# Designing a minibinder against mRNA interferase

The target was the mRNA interferase from Mycobacteriaceae.

Target sequence: MGRTGLIWRGEVYHVDLGQPIGHEPAFRRPAVVVSVDILNNGPGGLVVVVPITTAGYGLRSHVELEPASSGLGHTSYARCDQLRVVSVERLSSRQGMISPEQMQAIDQALRFVLDL

Starting binder: GEEELIEFLRKIMLHPPPENPEIRERLADAFNRIMEKGRFSPEDLEEMFEAFLKGDYERFEELAKR

The predicted pose of the binder on its target:
Amino acid sequence: MGRTGLIWRGEVYHVDLGQPIGHEPAFRRPAVVVSVDILNNGPGGLVVVVPITTAGYGLRSHVELEPASSGLGHTSYARCDQLRVVSVERLSSRQGMISPEQMQAIDQALRFVLDL
Amino acid sequence: GEEELIEFLRKIMLHPPPENPEIRERLADAFNRIMEKGRFSPEDLEEMFEAFLKGDYERFEELAKR
């Protein structure tokens, strides 16, 4: 049974960010969708995500996320320098949505990382 | 620059791949490899897009490693 429903920019999902299918263990962690919605729901079946972790290093590429609306249980950080393209099939349970202010901060961090 | 690579990614994401989920994984891995190394040839991106349209994913992956 495939995933149904739309994927929205700013949504937080648990995502399998581990190695390809094979001998290495699956690795799941929260990630925020940063690709635009026309691509998220487009025919390619691919999205761009930024992994979220609890370790903060004060880097310009790392954006602090508040726990409330995102579904995260504690202060966390979106590591924009570690953005990845993943198949939509790697997205599992939806955890929530980050705030517009946090998404704007991610926009700025991505522009920095991508030299835009 | 990165704008050319981003536009290339956008074009791939808007194009339907074969149904096989393993092909989506190979495309994602190739893109992530290019993003990680941070350099590319515009000629290689054009050849990659042609390979993608032909379904020649082995050639696509080979070009992504350069």

Nothing was measured in a lab: every structure was predicted, and every outcome was judged from the computed interface.

## Glu2Leu + Ala28Ile + Asn32Thr

We begin with the binder's Glu2, in helix 1, which touched target Leu114. In helix 2, Ala28 met target Val85, while Asn32 lay against target Arg84 and Val85, hydrogen-bonding to the latter's backbone.

The changes were predicted to be very harmful. No reliable binding arrangement emerged, so crowding at position 28 or a broken hydrogen bond could only be suspected.

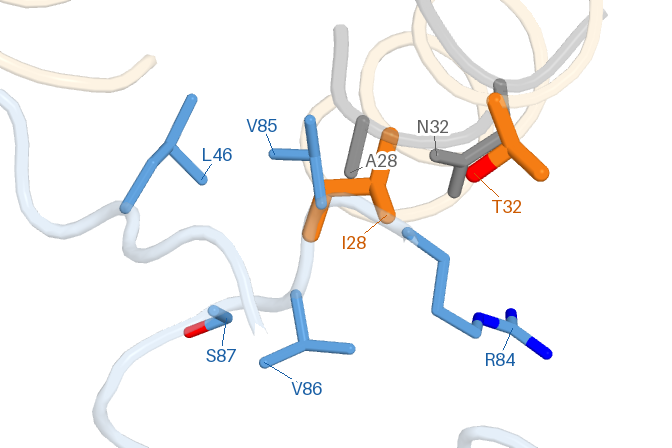
Ala28Ile + Asn32Thr near target Arg84 and Val85, with old side chains gray, new ones orange and target residues blue. Throughout, dashed lines are the polar contacts of just the one model drawn; the text goes by what most predictions agree on, which may be fewer bonds.

## Glu3Trp + Leu9Phe

Back on the starting binder, two aromatics entered helix 1, where Glu3 had grazed target Leu116 and Leu9 had rested on target Val85.

This design was expected to be a weaker binder. Its placement became uncertain, perhaps because one of the rings was too bulky.

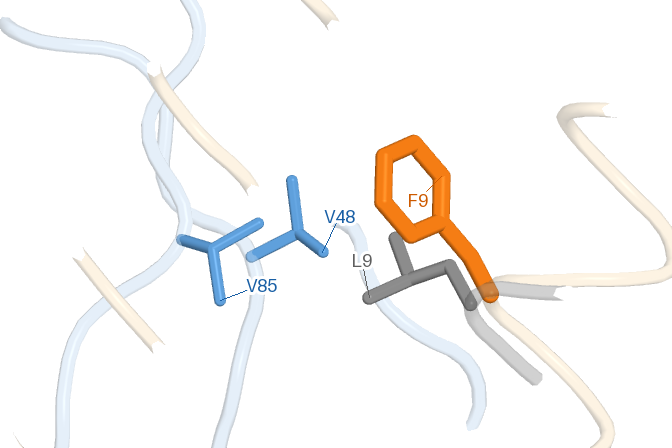
Leu9Phe beside target Val48 and Val85.

## Pro21Asn + Ala28Met

In helix 2, Pro21 had touched target Glu89, and Ala28 target Val85.

Replacing both was computed to be highly unfavorable, leaving no dependable pose. Methionine may not have fitted alanine's space, though losing the rigid proline could also have mattered.

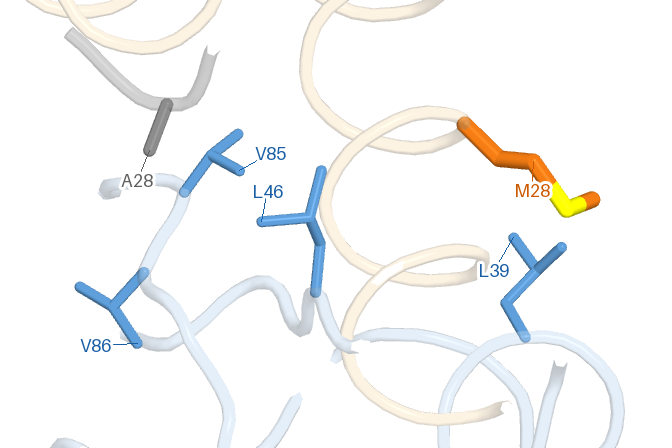
Ala28Met, overlaid on the earlier pose, near target Leu46 and Val85.

## Glu25Lys + Ala28Ile + Asn32Tyr

Here the charge was reversed at Glu25, the helix 2 salt-bridge partner of target Arg90, while Ala28 and Asn32, both against target Val85, grew larger.

A much weaker binder was expected, and its contacts could not be trusted. Repulsion between lysine and arginine was one plausible cause, and crowding another.

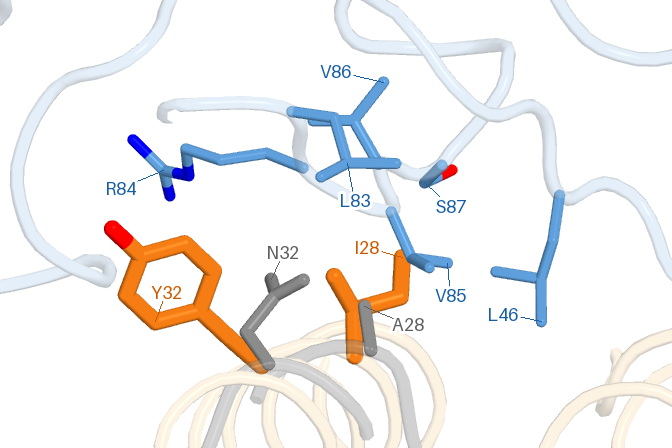
Ala28Ile + Asn32Tyr, overlaid on the earlier pose, along target Leu83 to Ser87.

## Met13Leu + Asn32Tyr

Met13, in helix 1, had nestled among target Leu39, Leu46 and Val47, its backbone hydrogen-bonded to that of target Gly44. Asn32 had bonded to the backbone of target Val85.

The pair was predicted to be very harmful, and the binder found no clear placement. Branched leucine may have lacked methionine's reach, or tyrosine asparagine's bonding geometry.

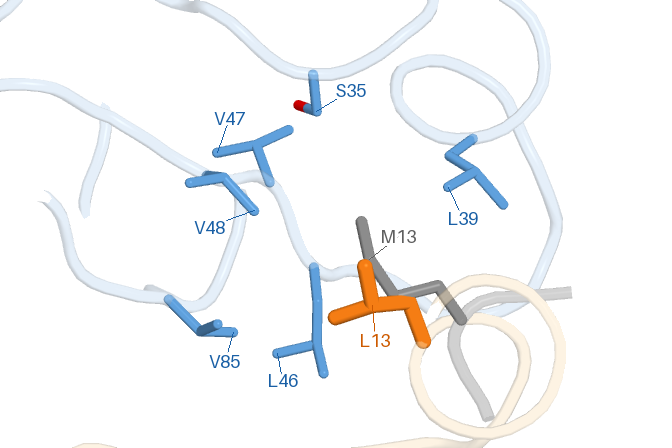
Met13Leu among target Leu39, Leu46 and Val47.

## Met13Trp + Leu14Trp

The binder's Met13 and neighboring Leu14, which shared target Leu39, both became tryptophan.

This was computed to be unfavorable. Without a reliable pose the reason stayed open, but even a hydrophobic patch can lack room for large rings.

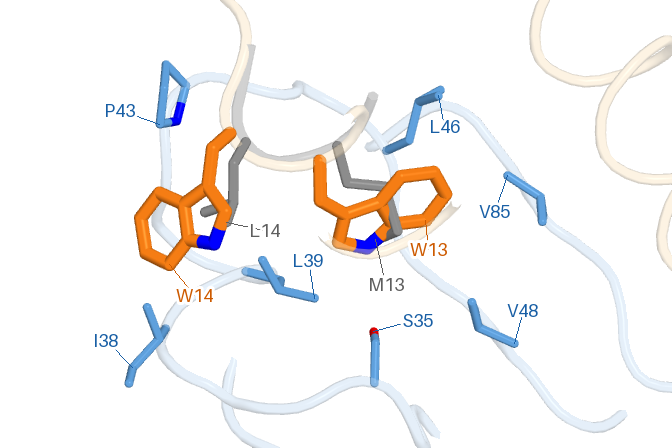
Met13Trp + Leu14Trp around target Ile38, Leu39 and Leu46.

## Leu9Gly + Arg24Ile

Leu9 had contacted target Val85. Arg24, in helix 2, had lain on target Gly45 and formed a salt bridge with target Glu89.

The result was expected to be a far weaker binder, with no trustworthy arrangement. Glycine removes packing and loosens helices, making it a suspect, although isoleucine could have contributed.

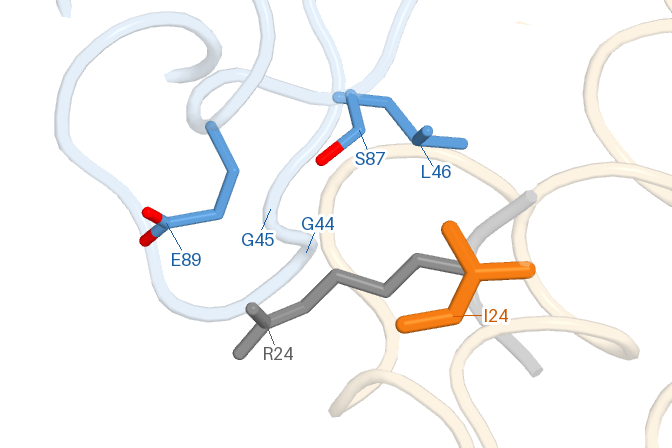
Arg24Ile near target Gly45 and Glu89.

## Glu2Met + Glu3Arg

At the start of helix 1, Glu2 had leaned on target Leu114, and Glu3 had just reached target Leu116.

These changes were predicted to be helpful, and the design became the running best. Met2 kept its leucine contact, while Arg3 settled more fully against target Leu116. Both side chains offer longer nonpolar stretches than glutamate, which probably suited the leucines.

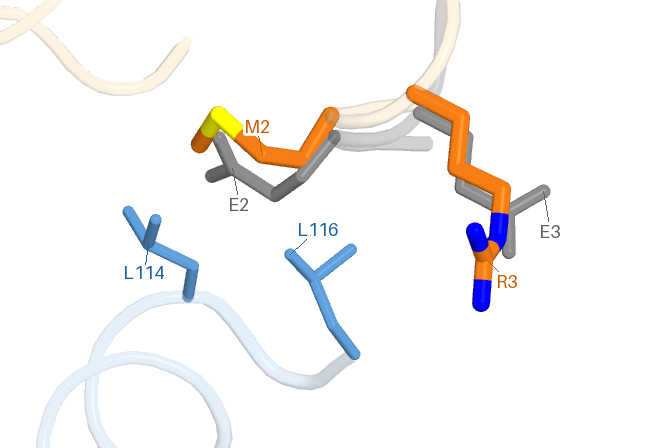
Glu2Met + Glu3Arg beside target Leu114 and Leu116.

## Arg3Met + Arg10Leu + Ile12Leu

Along helix 1 of that new running best, Arg3 had rested on target Leu116, Arg10 had brushed target Leu39, and Ile12 had skimmed target Gly44 and Leu46.

Together, the changes were computed to be unfavorable. Leu10 engaged target Leu39, but Met3 hardly reached target Leu116, Leu12 left target Leu46, and Met13 lost target Val47. Those losses apparently outweighed the gain.

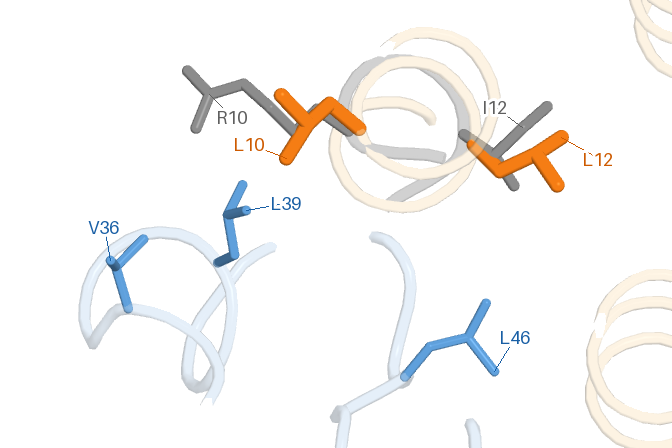
Arg10Leu + Ile12Leu near target Leu39 and Leu46.

## Arg24Leu + Glu25Asp

Now consider the helix 2 salt bridges, from Arg24 to target Glu89 and from Glu25 to target Arg90.

With both binder residues replaced, a stronger binder was expected, and the changes were carried forward. Leu24 gave up its bridge but covered target Gly45 and Leu46, while Asp25 kept the other bridge. The added hydrophobic packing may have compensated, even as binder Pro16 and Pro17 lost their respective contacts with target Pro43 and Gly44.

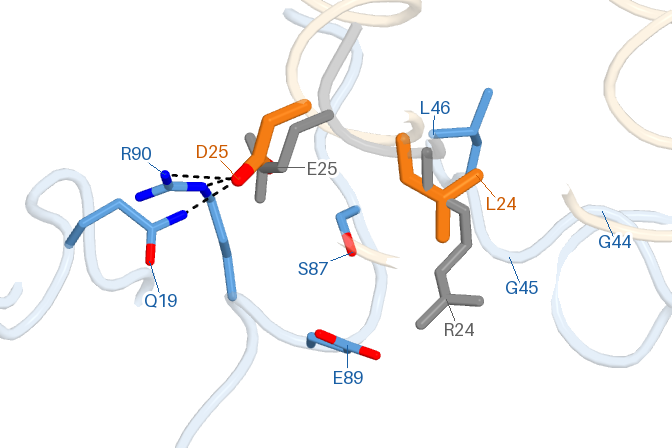
Arg24Leu + Glu25Asp with target Gly45, Leu46, Glu89 and Arg90.

## Leu5Ile + Arg10Ala + Leu53Lys

Neither Leu5 in helix 1 nor Leu53 in helix 3 had consistently touched the target, and Arg10 had only grazed target Leu39.

The combination was predicted to be harmful. Ile5 and Lys53 still lacked steady partners. Ala10, Leu24 and Ala28 gained packing on target Leu39, Ser87 and Val86, respectively, but Met13 again lost target Val47. That loss, or disturbed packing within the binder, might have been responsible.

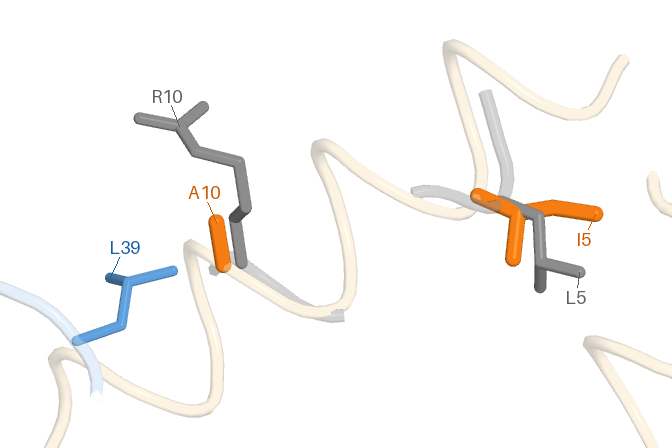
Leu5Ile + Arg10Ala with target Leu39.

## Ile12Met + Met13Leu + Leu14Phe

At the end of helix 1, Ile12 had brushed target Gly44 and Leu46, and Leu14 had met target Leu39. Met13 had reached target Leu39, Leu46, Val47 and Val48.

This design was expected to bind more weakly. Phe14 added target Ile38, but Leu13 lost target Val47, Val48 and the Gly44 hydrogen bond. Met12 had no steady contact, and binder Arg3 and Ile6 left target Leu116. Leucine's shorter reach was a likely contributor.

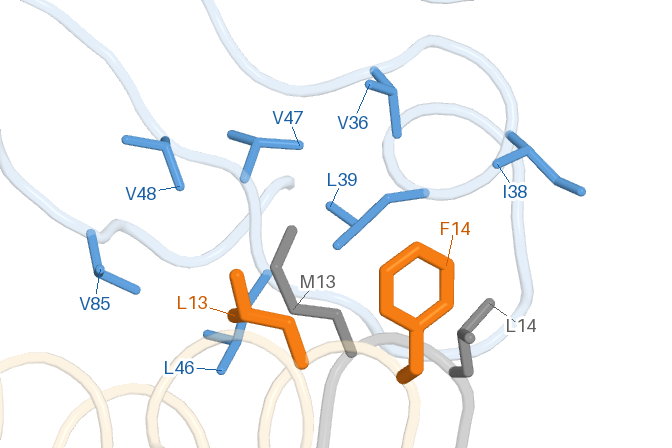
Met13Leu + Leu14Phe near target Ile38, Leu39, Val47 and Val48.

## Phe31Ile + Asn32Asp

In helix 2, Phe31 had pressed against target Val85, while Asn32 had touched target Arg84 and bonded to the Val85 backbone.

The pair was computed to be unfavorable. Ile31 scarcely met target Val85, yet Asp32 kept its contacts and added a salt bridge to target Arg84. Reduced packing, or the cost of partly burying a charge, may have outweighed that bridge.

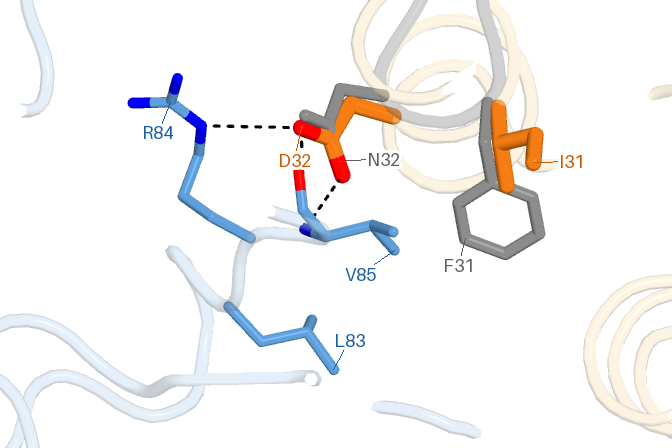
Phe31Ile + Asn32Asp beside target Leu83, Arg84 and Val85.

## Arg3Ile + Asn32Asp

The same change at Asn32, beside target Arg84 and Val85, now accompanied one at Arg3, which had rested on target Leu116.

These were predicted to be very harmful, and no dependable pose remained. Suspicion of aspartate grew, although short, branched isoleucine may also have served position 3 poorly.

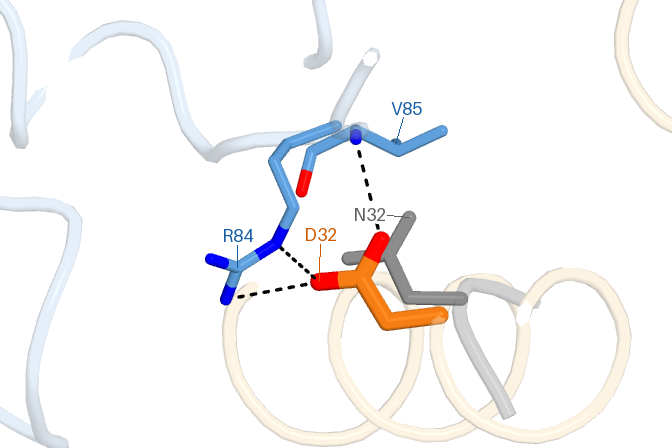
Asn32Asp with target Arg84 and Val85.

## Pro17Ala + Asn20Asp + Phe31Ile

In the binder's loop between helices 1 and 2, Pro17 had touched target Pro43, while Asn20 had no regular partner. Phe31 had lain against target Val85.

This design was computed to be favorable and became the running best. Ala17 formed a backbone-to-backbone hydrogen bond with target Pro43 and contacted target Gly44, while Leu24 gained target Ser87. Asp20 remained unengaged, and Ile31 only grazed target Val85. Alanine has the backbone NH that proline lacks, a plausible source of the gain, though it was never tested alone.

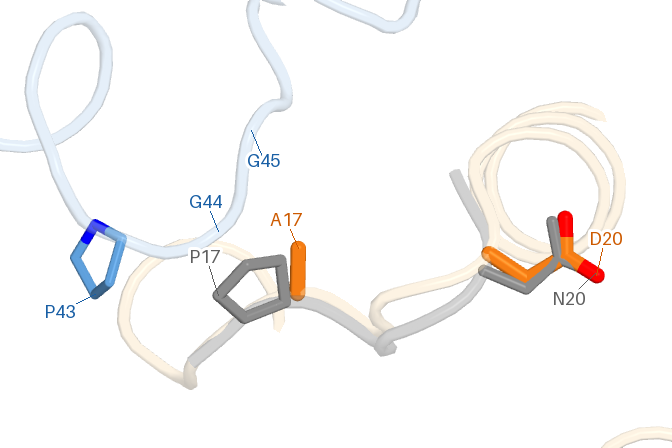
Pro17Ala + Asn20Asp near target Pro43, Gly44 and Gly45.

## Arg10Ala + Ile12Val

Two helix 1 side chains were trimmed: Arg10, by now resting on target Leu39, and Ile12, lightly touching target Gly44 and Leu46.

The changes were predicted to be harmless but no improvement, so the running best stood. Val12 kept the light contacts, Ala10 only brushed target Leu39, and Leu24 lost target Ser87, suggesting that the diminished contacts mattered little.

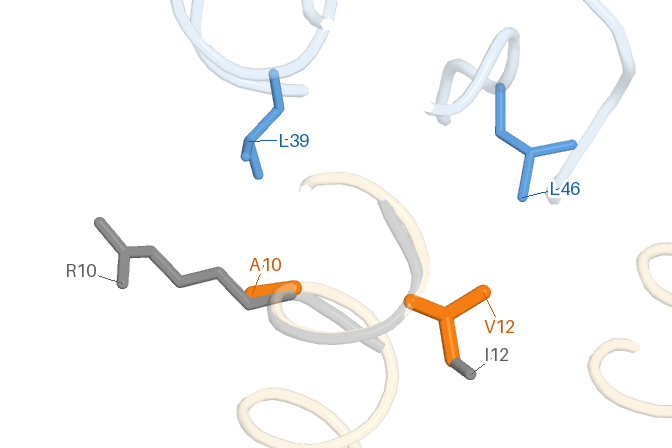
Arg10Ala + Ile12Val near target Leu39 and Leu46.

## Glu2Met + Glu3Arg + Pro17Ala + Asn20Asp + Arg24Leu + Glu25Asp + Phe31Ile

The overall best design carried these seven changes. It had a confidently predicted interface and was expected to be a much stronger binder than the start.

Final binder: GMRELIEFLRKIMLHPAPEDPEILDRLADAINRIMEKGRFSPEDLEEMFEAFLKGDYERFEELAKR

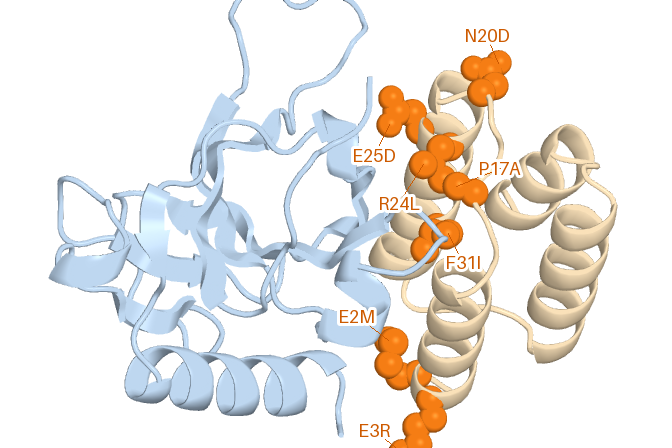
The final complex, with the target pale blue, the binder pale orange and changed side chains as orange spheres.

So what did this target want? The predictions favored well-fitted hydrophobic contacts supported by backbone hydrogen bonds. In helix 1, that meant flexible Met13 reaching target Leu39 and Leu46 through Val48, flanked by leucines at binder positions 9 and 14, with Met2, Arg3 and Ile6 covering target Leu114 and Leu116. In the loop, they favored a residue at 17 able to bond to the backbone of target Pro43.

In helix 2, they favored leucine at 24 against target Leu46, an acid at 25 facing target Arg90, and small Ala28 and neutral, hydrogen-bonding Asn32 against target Val85. Binder positions 10, 12 and 31 seemed more forgiving.

They argued against replacing the binder's Met13 or Asn32, enlarging Ala28, or greatly resizing Leu9. Every design that did so was predicted to bind more weakly, although each also carried other changes.